User: The target is a glutaredoxin domain-containing protein from Actinomycetota: MARDVVLYVEQPGSMEGTQTEEFLREMGVNFTIRNIADGDEKAVAELERLEASTTPVTVAGDEVIVGFDRERLEKLAKS

The starting antibody Fv, numbered sequentially along each chain, is: VH: EVQLVESGGGLVQPGGSLRLSCAASGFTFRLRAMVWVRQAPGKGLEWVAFITGISGTTYYADTMKGRFTISRDNSKNTLYLQMNSLRAEDTAVYYCTRPGSGGHHLDVWGQGTLVTVSS VL: DIQMTQSPSSLSASVGDRVTITCSASSSVDYVYWYQQKPGKSPKPWIYRTSNLASGVPSRFSGSGSGTDFTLTISSLQPEDFATYYCQHTWTGPMTFGQGTKVEIK

Here is the predicted structure of the unmutated complex.
Amino acid sequence: MARDVVLYVEQPGSMEGTQTEEFLREMGVNFTIRNIADGDEKAVAELERLEASTTPVTVAGDEVIVGFDRERLEKLAKS
Amino acid sequence: EVQLVESGGGLVQPGGSLRLSCAASGFTFRLRAMVWVRQAPGKGLEWVAFITGISGTTYYADTMKGRFTISRDNSKNTLYLQMNSLRAEDTAVYYCTRPGSGGHHLDVWGQGTLVTVSS
Amino acid sequence: DIQMTQSPSSLSASVGDRVTITCSASSSVDYVYWYQQKPGKSPKPWIYRTSNLASGVPSRFSGSGSGTDFTLTISSLQPEDFATYYCQHTWTGPMTFGQGTKVEIK
């Protein structure tokens, strides 16, 4: 229950970012959005650590979900 | 040390084209948004274009009239500005800049490259 | 777009004078940013988020304001402060600069 979920995006203009945000809200997931287009240094450092090559990225504990992955996001919401 | 170094400026005739480059070093370029700003001789600052890091989403000032294209090559840590259909009023020093942490102020500036549009 | 209007466009002042520059936005903004530019050089970040001095900026500089009206103040002008100062607002992507205020020696 108390798992921190963070959604990393590059907004505005990302369809996948919007899809992922809307899906997580629909499924009732509590999450924080961090937008690296704003120069968010902590978000930049985290995506660098993860060696991310695309956005959006959803992080929950050890789980890292790249892009709009409905199946994995759904499993995240139910755990 | 964070550095931005512009190149590609010069003298060009009206109607011509020019591509500016900006070499970035000292930070993770692919994760940072980048900005072009220009300054006509004796005039103020005017933003030109913005591009996001990984996604490459672009935004342009209305005054560019679709003549300029911002792009980036993250494998080469290089920002570009393609300028087409150049006019005398495009004469300016063009600066490569990087938005700062916690906001959109421009915390790193190159020294600029001069573009002169003259017949 | 939000327009930023600086006043005055230029001023002449003596070393030791108190100088105030204003920046007015066409509609309410959360924060403004200030830059200093000397001739032949690129602009330097000077004040961020209305009132926070950038690294290395002397404490004689201050910034304040809210809504549509913002100021940059130099409490006791020094020779190295003669420059052009720009205000800016932004959101992700689009940016708007004021037209600049040139501070000159009297």

Reply: All structures and binding outcomes here are computed predictions, not laboratory measurements.

User: What do the heavy-chain substitutions H:L31F and H:G103F do in the first round?

Reply: H:L31 rests against V44, L47 and E48 (target residues take no prefix), while H:G103 grazes D38. The pair ranks worse than the starting design, which remains the parent sequence. No reliable binding arrangement emerges, but either ring may be too bulky for its site.

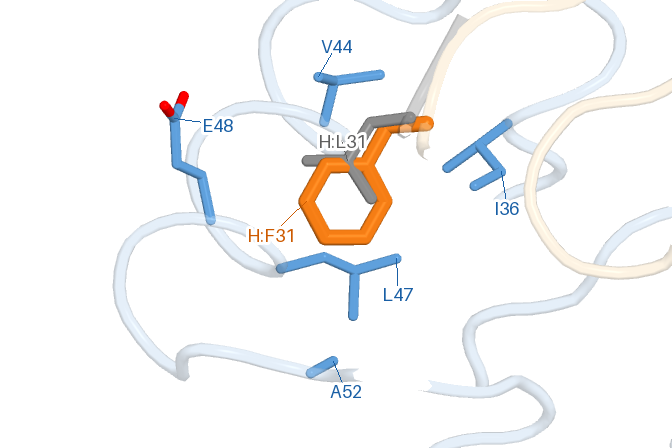
H:L31F near target V44, L47 and E48, with the old side chain gray, the new one orange and target residues blue. The close-ups each come from a single predicted structure, whose polar contacts are dashed; only those that persist from model to model count as bonds in the text.

User: What about H:G53D with H:H104R?

Reply: The H:G53 backbone hydrogen-bonds to E10, and H:H104 brushes D38. Computed binding goes down. The new contacts are uncertain, though an aspartate beside E10 could bring charge repulsion.

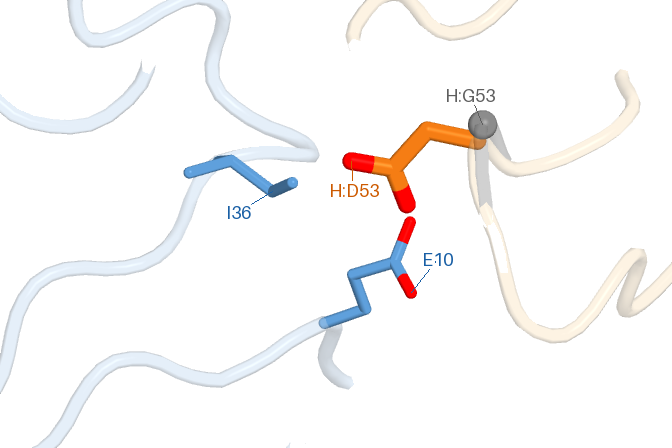
H:G53D overlaid on the parent's pose, near target E10 and I36.

User: How do H:T28D and H:G102T fare?

Reply: H:T28 lies against E48 and hydrogen-bonds to it; H:G102 lightly touches D38 and G39. This variant is far inferior by the score and cannot be placed reliably. Aspartate may repel E48, and threonine may restrict a loop that needs glycine's flexibility.

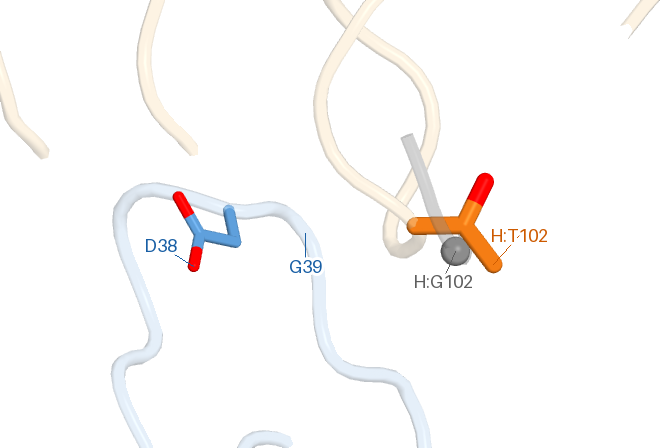
H:G102T overlaid on the parent's pose, beside target D38 and G39.

User: And H:G53T with H:G100Y?

Reply: H:G53 has its backbone bond to E10, while H:G100 skims D38 and G39. The combination underperforms in silico, with no dependable geometry. Both replacements tried at H:53 add a side chain where space may be short, although neither comes alone.

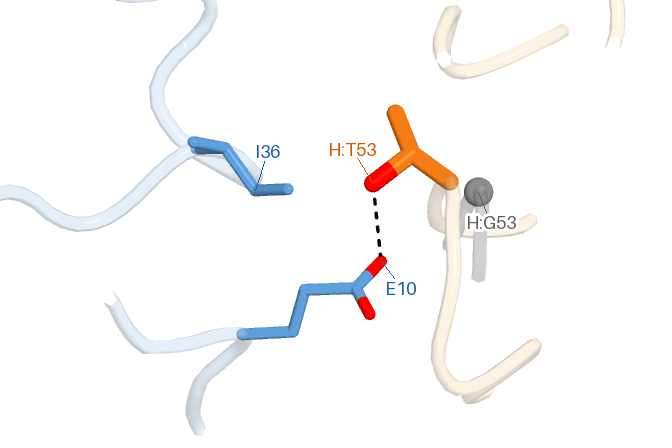
H:G53T with target E10 and I36.

User: What happens with H:I54L and H:P99V?

Reply: H:I54 contacts E10 and T54, and its backbone hydrogen-bonds to E10. H:P99 has no lasting target contact. Computed binding goes up, making this the parent sequence. H:L54 keeps the old contacts and adds S53, H:V99 just reaches A37, and H:S55 loses a hydrogen bond to T55. Leucine's branching may fit this target loop better, or removing proline may relax CDR-H3.

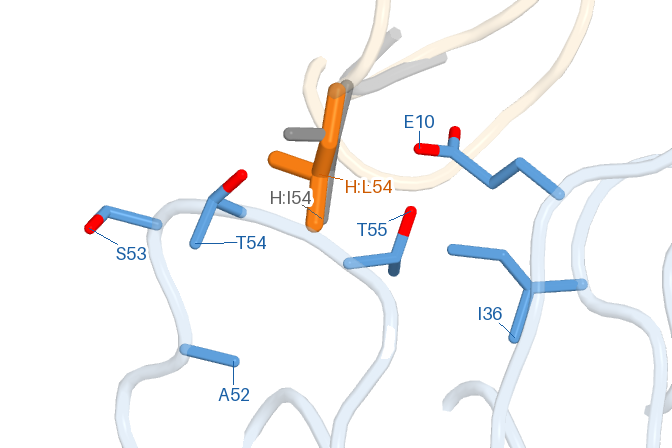
H:I54L among target E10, S53, T54 and T55.

User: What about L:Y31D and L:T92G in the light chain?

Reply: L:Y31 makes no persistent contact, and L:T92 now only grazes P12. The variant ranks better, and both substitutions carry forward. L:D31 stays off the target, L:G92 brushes P12 and D38, and H:S55 settles against E10. These small shifts do not clearly explain the gain.

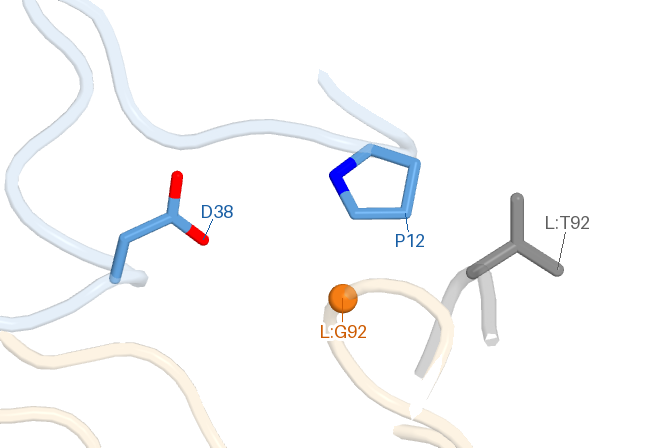
L:T92G beside target P12 and D38.

User: How does a round with H:L31N and H:L54Y turn out?

Reply: H:L31 sits against V44, L47 and E48, and H:L54 against E10, S53 and T54. The pair is predicted to be severely damaging, and its placement is unresolved. Asparagine probably suits the hydrophobic V44 and L47 poorly, while tyrosine may crowd its site.

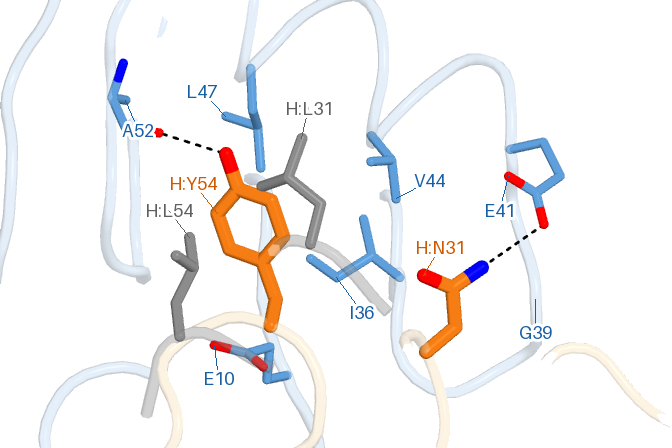
H:L31N and H:L54Y with target E10, I36, V44 and L47.

User: What comes of H:R30K with L:G92V?

Reply: H:R30 hydrogen-bonds to the A52 backbone; L:G92 lightly touches P12 and D38. Computed binding goes down sharply. H:K30 merely grazes A52, without the bond, and L:V92 presses against P12. Lysine keeps the charge but may lack arginine's reach and bonding geometry. The valine could also contribute.

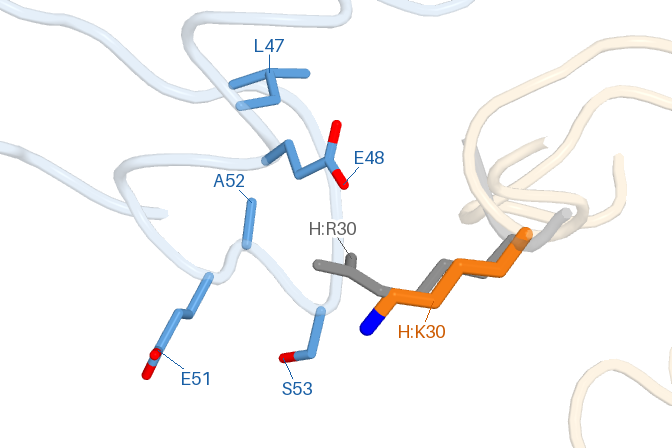
H:R30K near target E51, A52 and S53.

User: And H:L54F with H:S55G?

Reply: Both old residues contact E10 and bond to it through their backbones. H:L54 also meets S53 and T54, and the H:S55 hydroxyl bonds to E10. The variant ranks far worse. Its contacts are uncertain, but glycine has no hydroxyl to offer the carboxylate, and phenylalanine may fit poorly.

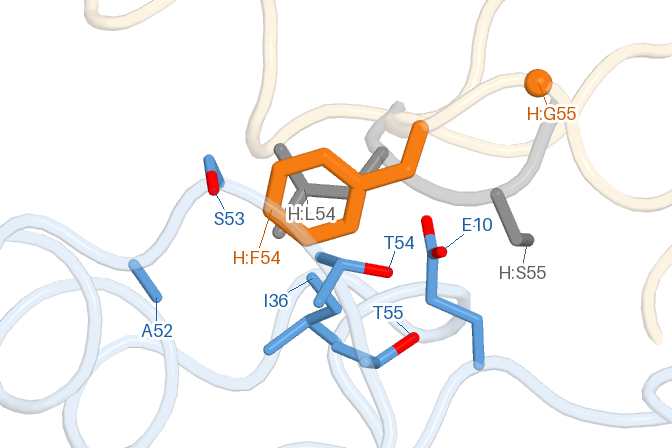
H:L54F and H:S55G with target E10, S53, T54 and T55.

User: What do H:A33L and H:F50Y do?

Reply: H:A33 nestles against A37, which H:F50 just reaches. This design underperforms badly in silico. H:L33 still meets A37, H:Y50 has no steady contact, and H:S101 gains contact with E41. The contacts explain little; perhaps the larger side chains disturb the antibody's own loop packing.

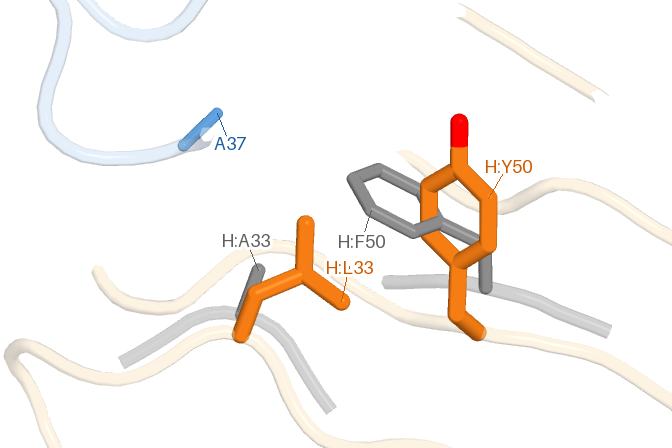
H:A33L and H:F50Y around target A37.

User: How about H:H104K with L:W91E?

Reply: Neither old residue holds a steady target contact in the parent sequence. The variant is far superior by the score and becomes the parent sequence. H:K104 lies against D38, forming a salt bridge and a backbone-to-backbone hydrogen bond. The H:S101 and H:G102 backbones bond to that of G39, and the H:S101 backbone also bonds to E41, while H:L54 loses its packing against E10.

Lysine plausibly anchors CDR-H3 along this acidic stretch. L:E91 makes no lasting target contact but could help indirectly, so the credit cannot be divided.

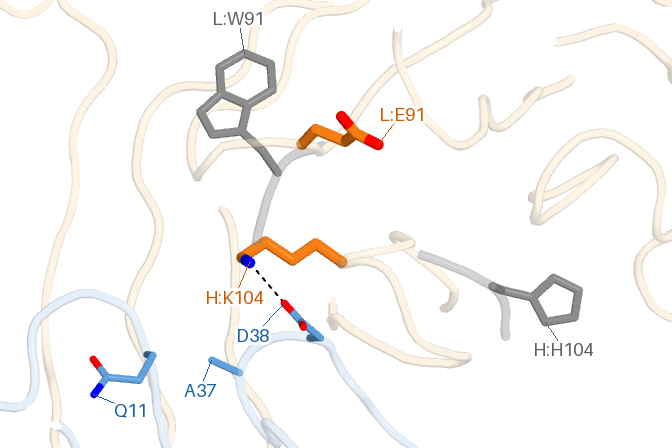
H:H104K and L:W91E near target Q11, A37 and D38, with the old binder overlaid on the new pose.

User: What follows from H:F50Q and H:S101N?

Reply: H:F50 skims A37, and H:S101 makes those backbone bonds to G39 and E41. Computed binding goes down steeply. H:Q50 loses touch with the target, H:N101 contacts E41 and bonds to its backbone, and H:L54 gains I36. However, H:101, H:G102 and H:K104 lose their backbone bonds, and the salt bridge from H:R32 to E41 disappears. Either substitution may shift CDR-H3 out of alignment.

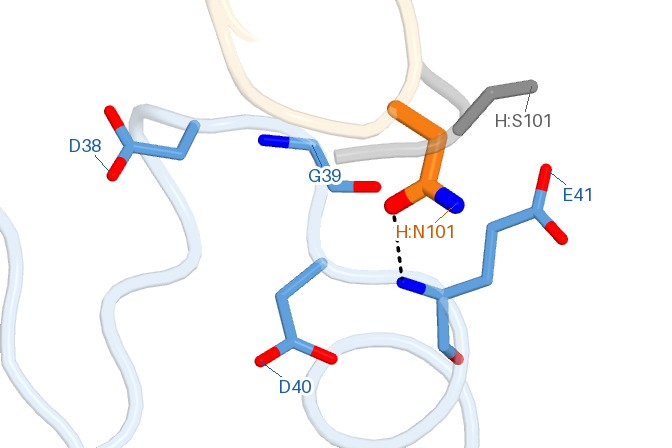
H:S101N alongside target D38, G39, D40 and E41.

User: What about H:L54Y paired with H:V99P?

Reply: H:L54 bonds to E10 and leans on S53 and T54; H:V99 now rests against D38. The pair ranks far worse, with no trustworthy pose. Tyrosine may again be too large, and restoring proline may constrain CDR-H3.

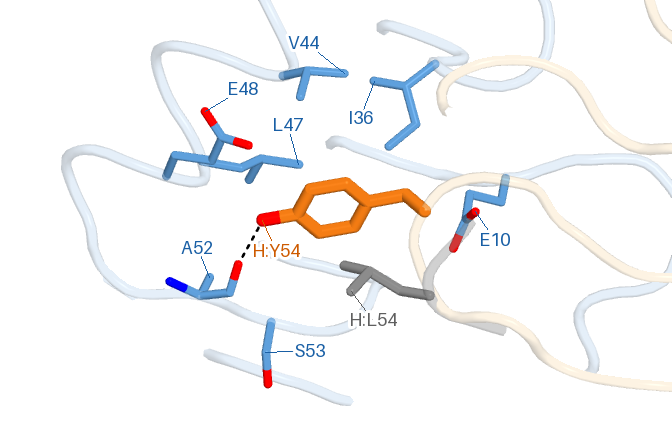
H:L54Y with target E10, I36, A52 and S53.

User: And H:T52M with H:L54H?

Reply: H:T52 sits against E10, while H:L54 engages E10, S53 and T54. These substitutions are predicted to be highly damaging. The new contacts cannot be established, but methionine could crowd E10, and histidine puts another ring where leucine seems to fit.

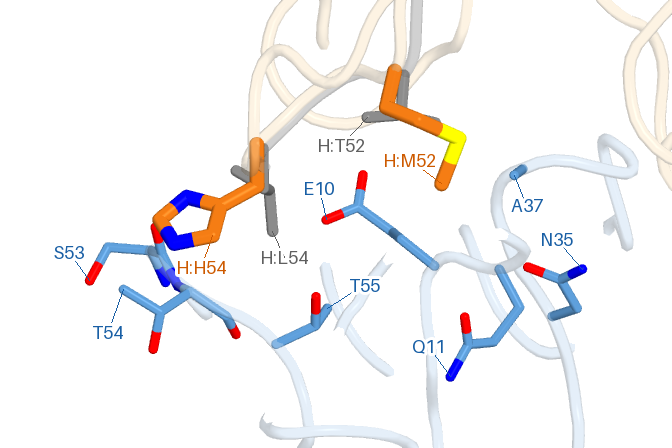
H:T52M and H:L54H overlaid on the parent's pose, near target E10, S53 and T54.

User: How do H:L31K and H:K104N fare?

Reply: H:L31 covers V44, L47 and E48, and H:K104 holds D38 through its charge and backbone. The variant underperforms heavily in silico, and its binding geometry is unclear. Asparagine cannot form the salt bridge, and lysine at H:31 may suit the hydrophobic patch poorly despite nearby E48.

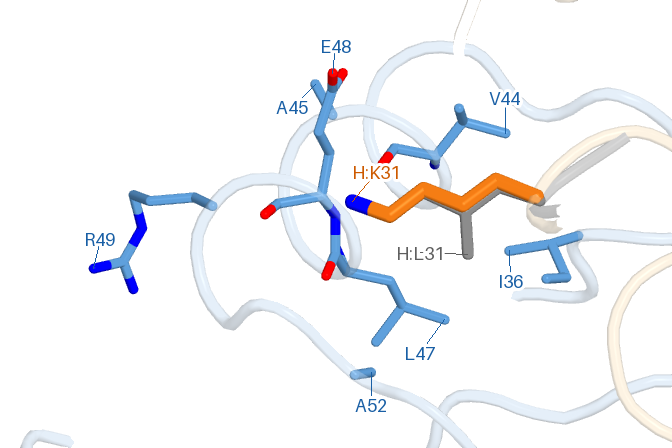
H:L31K overlaid on the parent's pose, beside target V44, L47 and E48.

User: Which design is best overall?

Reply: The one carrying H:I54L, H:P99V, H:H104K, L:Y31D, L:W91E and L:T92G, which ranks far better than the start and has a confidently predicted interface: VH: EVQLVESGGGLVQPGGSLRLSCAASGFTFRLRAMVWVRQAPGKGLEWVAFITGLSGTTYYADTMKGRFTISRDNSKNTLYLQMNSLRAEDTAVYYCTRVGSGGKHLDVWGQGTLVTVSS VL: DIQMTQSPSSLSASVGDRVTITCSASSSVDDVYWYQQKPGKSPKPWIYRTSNLASGVPSRFSGSGSGTDFTLTISSLQPEDFATYYCQHTEGGPMTFGQGTKVEIK

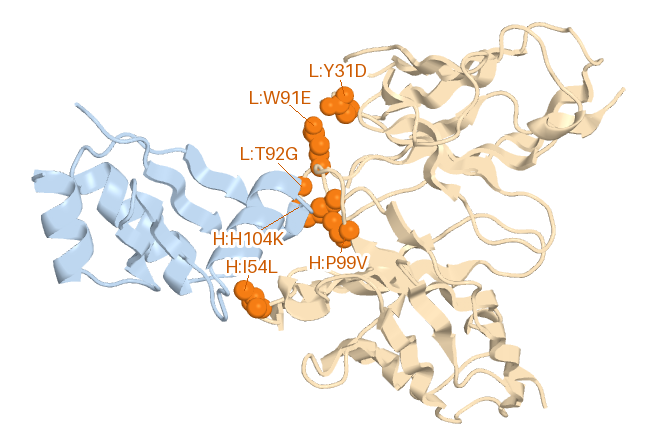
The final complex, with the target pale blue, the binder pale orange and side chains that differ from the start as orange spheres.

User: What does this target want from a binder?

Reply: The predictions favor a heavy chain that meets the target's acids with positive charges and hydrogen-bond donors: H:K104 at D38, H:R32 at E41, H:T28 at E48, and H:S55 with the neighboring backbone at E10. H:R30 adds a bond to the A52 backbone.

They also favor aliphatic side chains of modest size: H:L31 on V44 and L47, H:L54 on S53 and T54, H:A33 on A37, and H:V99 beside D38. Small residues from H:100 to H:103 appear to let the CDR-H3 backbone pair with D38 and G39. Any benefit from the light-chain substitutions looks mostly indirect.

Because substitutions come in pairs, each position's preference is an inference. With that limit, the predictions argue against rings at H:54, polar or aromatic residues at H:31, acids facing E10 or E48, replacing H:F50, and adding bulk at the interface glycines.